The target is a putative bacterial flavin-nucleotide-binding protein.

Target sequence: MRRADREITSFNEIITVMKACEVCHVAFLDEEYPYVVPMNFGMHVEGSDVILYFHGSNVGKKHDLIKKNNKVAFVMECTHGIVIGKQVGACECTMEFESIMGTGVIDYLGDDQKVEALYTLLKHYNVCEDPNYHFQEKVVPNTSLLRLKVTHLTGKKRNVAQQRV

Starting minibinder sequence: GFEDLLDEMAWLLLMLPDPDDTENEELYERIKEKLQELFEKFRRRYPRIRDNPRLIRRFRRIRRFFRNIVRIRRRFRRQRQ

Every structure and binding effect described here is computed rather than measured.

## Variant 1: R61I and I72L

On binder helix 3, Arg61 rests against target Asn126, and Ile72 against target Val23 and Pro38. Do R61I and I72L compromise recognition of the target?

Result: Yes, predicted recognition is compromised, and the starting design remains the reference, the best so far. Ile61 only grazes target Tyr125 and Asn126, while Leu72 keeps Val23 but loses Pro38. Either loosened contact could be responsible.

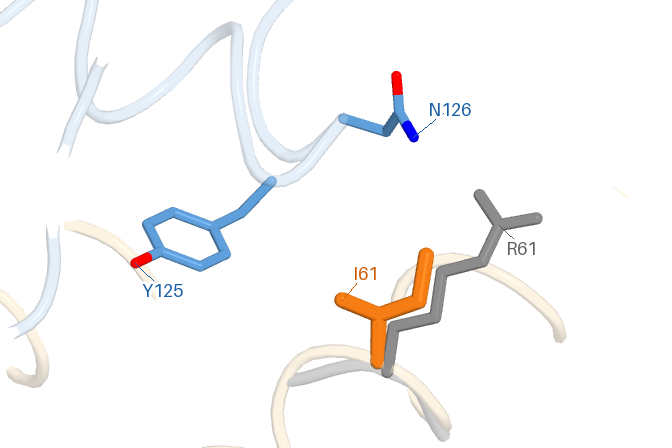
R61I near target Tyr125 and Asn126, with the old binder overlaid on the new pose, the old side chain gray, the new orange and target residues blue. Dashes in these pictures mark polar contacts in a single prediction; the text counts only contacts that most of the models share.

## Variant 2: R58G and I62V

On binder helix 3, Arg58 hydrogen-bonds to the backbone of target Val127, a residue that binder Ile62 also touches. Do R58G and I62V hurt or help binding?

Result: They hurt predicted binding. Both smaller residues merely brush target Tyr125. New contacts elsewhere apparently cannot make up for letting go of Val127.

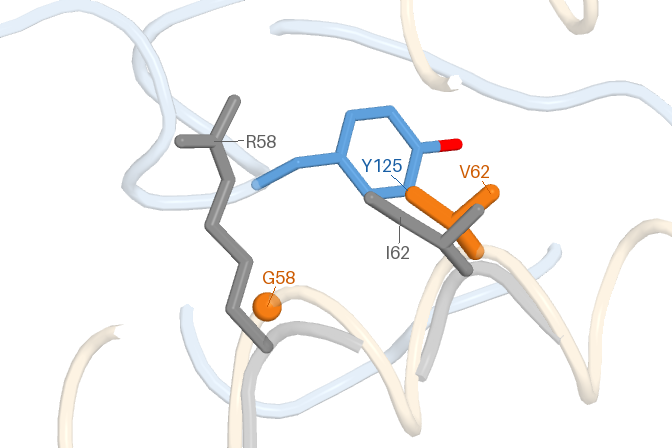
R58G and I62V near target Tyr125, with the old binder overlaid on the new pose.

## Variant 3: F65W

Phe65, on binder helix 3, sits among target Asn40, Leu121, Tyr125 and Val127. Weaker or stronger: the binder with F65W?

Result: Much stronger in the prediction, and this becomes the reference. Trp65 keeps Tyr125 and Val127, trades Leu121 for target Leu122, and hydrogen-bonds to Asn40. Its indole probably suits this site by combining a broad nonpolar face with an NH donor, which phenylalanine lacks.

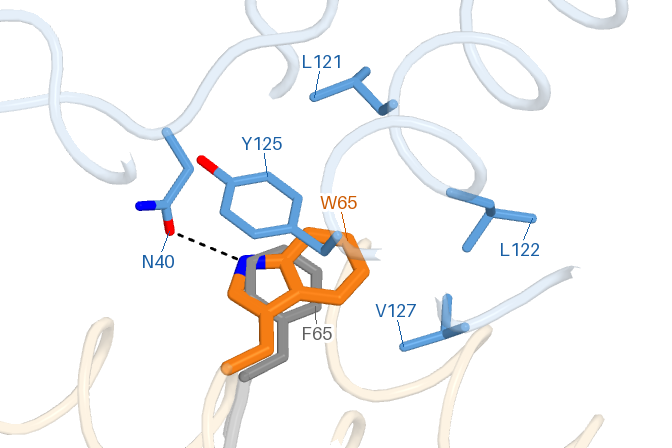
F65W among target Asn40, Leu121, Leu122, Tyr125 and Val127.

## Variant 4: L14K

Leu14, on binder helix 1, nestles against target Leu118, Leu121, Leu122 and Phe135, and its backbone hydrogen-bonds to target His55. Does L14K compromise recognition?

Result: Yes, predicted recognition suffers severely. No reliable bound arrangement emerges, probably because burying a charge in this oily pocket is costly.

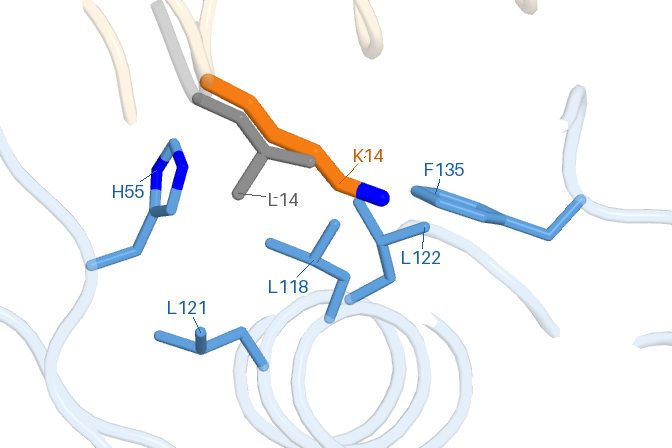
L14K overlaid on the earlier pose, among target His55, Leu118, Leu121, Leu122 and Phe135.

## Variant 5: E25D and W65L

Glu25, on binder helix 2, has no lasting target contact, while binder Trp65 engages target Asn40, Leu122, Tyr125 and Val127. Do E25D and W65L hurt or help binding?

Result: They hurt predicted binding badly. Asp25 stays uninvolved, Leu65 retains only Tyr125, and binder Arg61 loses its polar links to the target. Losing the indole is the likelier cause, though the pair does not isolate it.

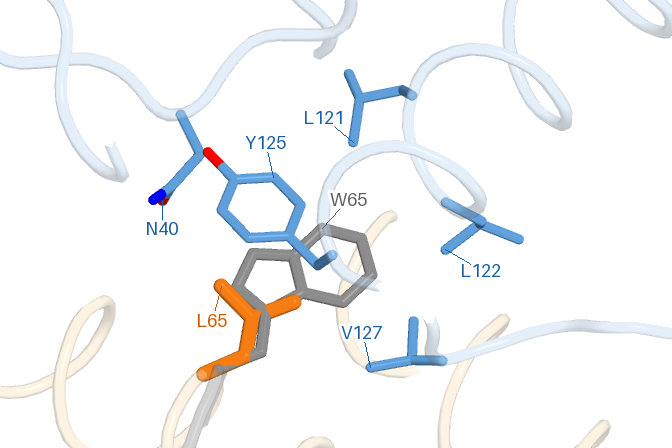
W65L among target Asn40, Leu121, Leu122, Tyr125 and Val127.

## Variant 6: D18I

Asp18, in a binder loop, touches target Gly56, hydrogen-bonds to the backbone of target Ser57 and forms a salt bridge with target Lys62. Weaker or stronger: the binder with D18I?

Result: Weaker, as modelled. Ile18 lies along target His55, Gly56 and Ser57, but both polar links vanish, and nearby binder Asp20 loses part of its hold. Nonpolar contact seems a poor substitute for a carboxylate here.

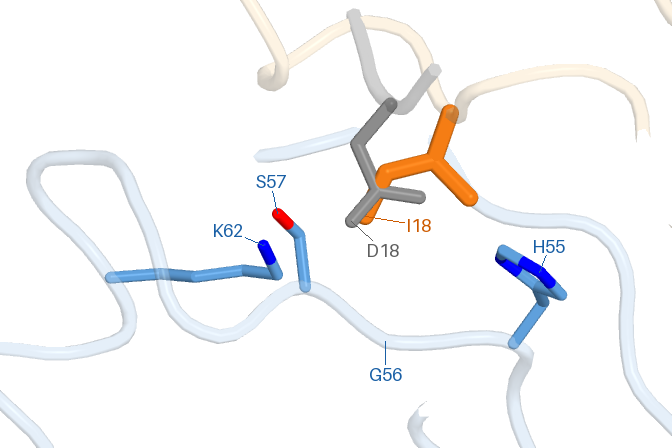
D18I beside target His55, Gly56, Ser57 and Lys62.

## Variant 7: I62Y and W65L

Binder Ile62 and Trp65 both meet target Val127, with Trp65 also reaching target Asn40, Leu122 and Tyr125. Do I62Y and W65L compromise recognition?

Result: Yes, computed recognition falls sharply, leaving no dependable pose from which to read contacts. An aromatic ring at binder position 62 apparently cannot replace the one removed from 65.

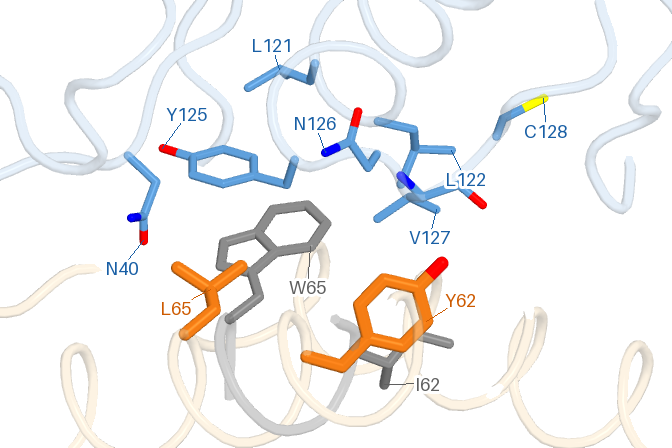
I62Y and W65L near target Asn40, Leu122, Tyr125 and Val127.

## Variant 8: R58M

In the reference, binder Arg58 leans on target Val127 and hydrogen-bonds to its backbone. Does R58M hurt or help binding?

Result: It greatly hurts predicted binding. Met58 still touches Val127 but cannot donate the hydrogen bond, and binder Arg61 loses its bond to the backbone of target Asn126. This suggests that the target loop needs polar partners as well as contact.

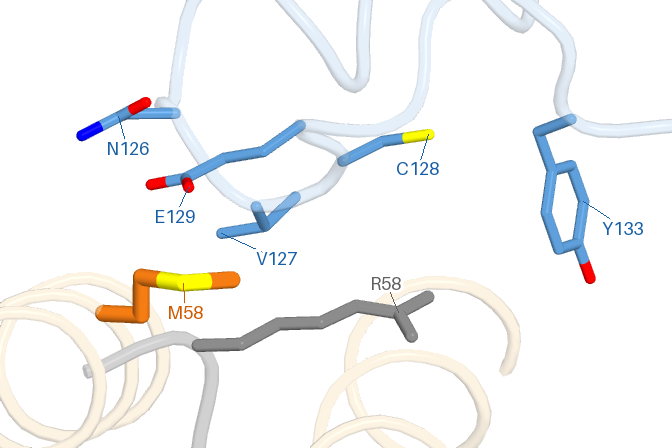
R58M beside target Asn126, Val127, Cys128 and Glu129.

## Variant 9: L14W and D21L

Binder Leu14 fills the target's leucine-lined pocket, while Asp21, in the binder loop, hydrogen-bonds to target Ser57 and touches target Val59. Weaker or stronger: the binder with L14W and D21L?

Result: Far weaker by prediction, with no trustworthy placement on the target. Tryptophan may overfill the pocket, and leucine's side chain cannot hydrogen-bond to Ser57, but the effects cannot be separated.

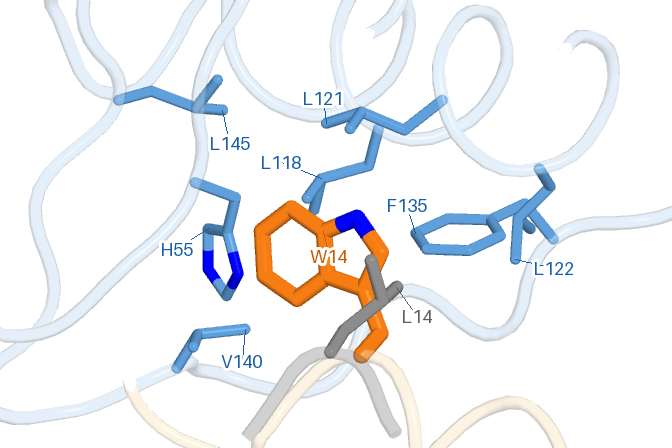
L14W overlaid on the earlier pose, among target His55, Leu118, Leu121, Leu122 and Phe135.

## Variant 10: R61T

In the reference, binder Arg61 touches target Asn126, hydrogen-bonds to its backbone and forms a salt bridge with target Glu129. Does R61T compromise recognition?

Result: Yes, recognition is expected to be much poorer. Thr61 loses these interactions and only skims target Tyr125, while some distant contacts also slip. A short, beta-branched side chain probably cannot reach the Asn126 backbone.

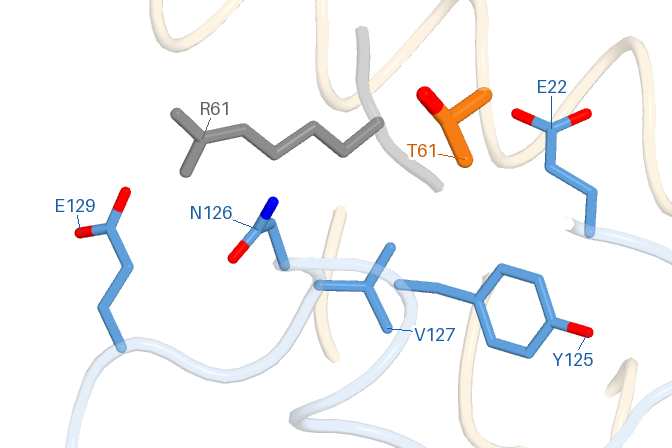
R61T near target Tyr125, Asn126, Val127 and Glu129.

## Variant 11: W11F

Trp11, on binder helix 1, lies against target Phe135, Gln136 and Val140. Does W11F hurt or help binding?

Result: It hurts modelled binding. Phe11 keeps Phe135 and picks up target Lys138, but gives up Gln136 and Val140. The smaller ring likely covers this patch less well.

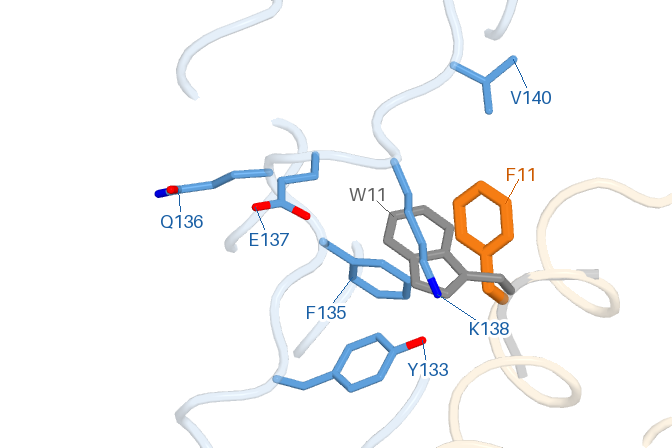
W11F beside target Phe135, Gln136, Lys138 and Val140.

## Variant 12: I62Y

Binder Ile62 makes a nonpolar contact with target Val127. Weaker or stronger: the binder with I62Y alone?

Result: Much weaker, as computed. Tyr62 hydrogen-bonds to the backbone of target Tyr125 but leaves Val127, and binder Arg58 loses its hydrogen bond to Val127. The bulky ring seems to disrupt more than its new bond repays.

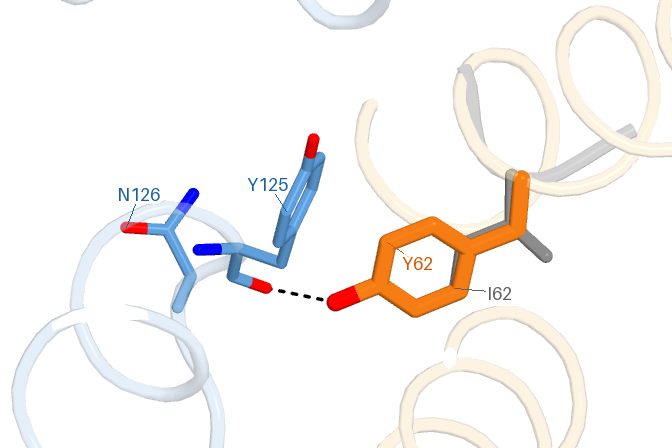
I62Y near target Tyr125 and Asn126, with the old binder overlaid on the new pose.

## Variant 13: R57K and F76Y

On binder helix 3, Arg57 has no persistent target partner, while Phe76 covers target Tyr35, Val37 and Pro38. Do R57K and F76Y compromise recognition?

Result: Yes, predicted recognition declines. Lys57 remains unengaged. Tyr76 hydrogen-bonds to Tyr35 but stays snug only against Pro38. The hydroxyl may shift the ring off this nonpolar strand, although R57K could also contribute.

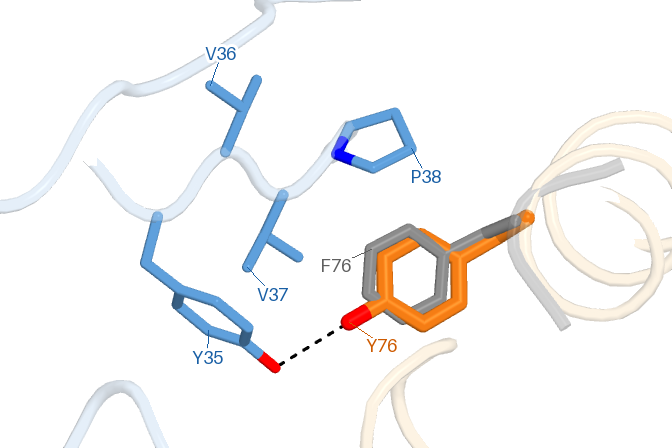
F76Y beside target Tyr35, Val36, Val37 and Pro38.

## Variant 14: R64L and F76A

On binder helix 3, Arg64 forms a salt bridge with target Glu22, and Phe76 rests on target Tyr35, Val37 and Pro38. Do R64L and F76A hurt or help binding?

Result: They hurt, with a large predicted loss. Neither new residue maintains contact with the target, and binder Arg61 loses its polar links. Removing both a charge pair and an aromatic surface plausibly explains the drop, in unknown shares.

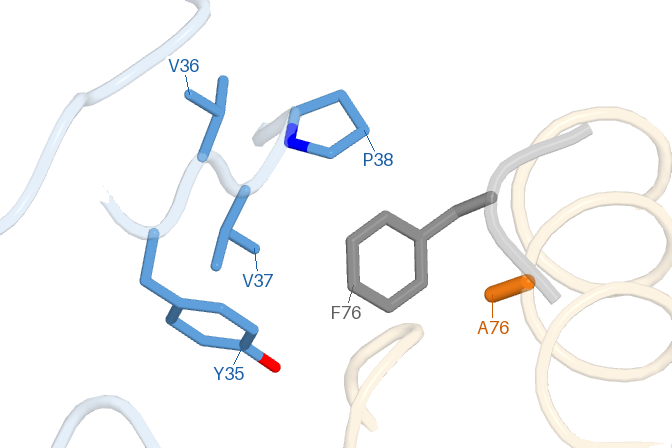
F76A beside target Tyr35, Val36, Val37 and Pro38.

## Variant 15: R61N and N68V

On binder helix 3, Arg61 engages target Asn126 and Glu129, and Asn68 hydrogen-bonds to target Asn40. Weaker or stronger: the binder with R61N and N68V?

Result: Stronger in the prediction, so both swaps join F65W in the reference. Asn61 gives up the Glu129 salt bridge but still touches Asn126 and bonds to its backbone. Val68 exchanges the Asn40 bond for contact with target Glu22. The contrast with R61T suggests that the backbone bond matters more than the charge, but neither swap can be credited alone.

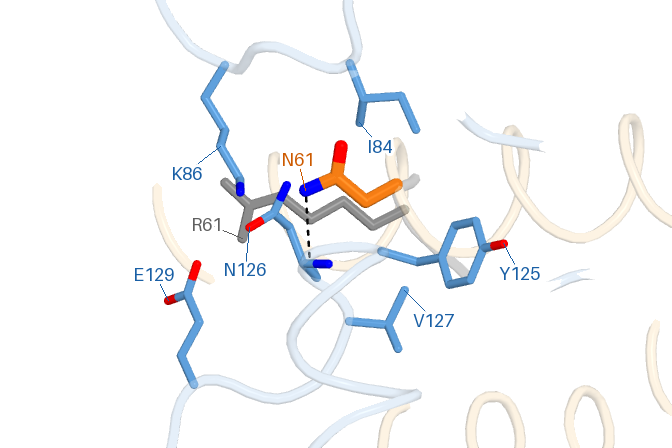
R61N near target Tyr125, Asn126, Val127 and Glu129.

## Variant 16: R58L and I62S

Binder Arg58 and Ile62 both touch target Val127, with Arg58 also bonding to its backbone. Do R58L and I62S compromise recognition?

Result: Yes, modelled recognition is heavily compromised. Neither replacement holds onto the target, and the binder sits differently. The original pair probably helps position helix 3.

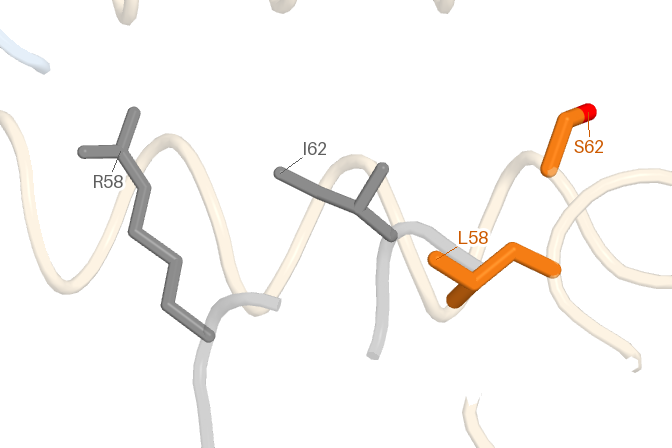
R58L and I62S, with the old binder overlaid on the new pose and no target residue close enough to draw.

## The final design

The best design is variant 15, which carries R61N, F65W and N68V. It is predicted to bind far better than the starting design, with a confidently modelled interface.

Final sequence: GFEDLLDEMAWLLLMLPDPDDTENEELYERIKEKLQELFEKFRRRYPRIRDNPRLIRRFRNIRRWFRVIVRIRRRFRRQRQ

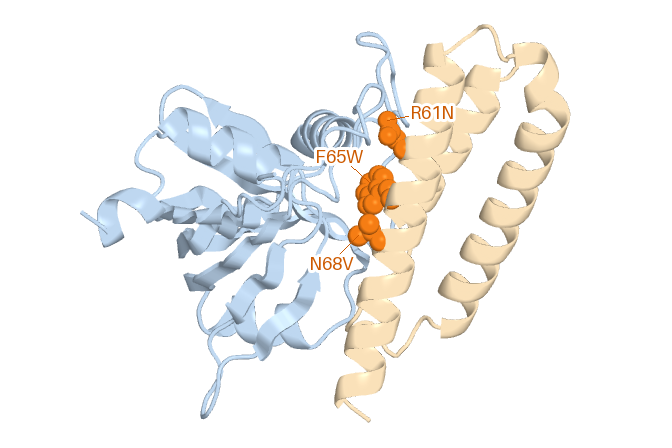
The whole final complex, with the target pale blue, the binder pale orange and side chains that differ from the start as orange spheres.

## What this target wants

The predictions favor well-fitted hydrophobic anchors on the binder. Leu14 occupies the target's leucine pocket, and Trp65 lies against target Leu122, Tyr125 and Val127 while bonding to target Asn40. Binder Trp11 and Ile62 support them, as Phe76 probably does.

Around these, the predictions favor specific polar partners: binder Asp18 and the unvaried Asp20 facing target Lys62, and binder Arg58 and Asn61 bonding to the backbone of target Val127 and Asn126. Binder Asn61 and Val68 are supported only as a pair.

They argue against a charge at binder position 14, a bulky ring at 62, smaller side chains at 11 or 65, threonine at 61, and nonpolar replacements at 18 or 58.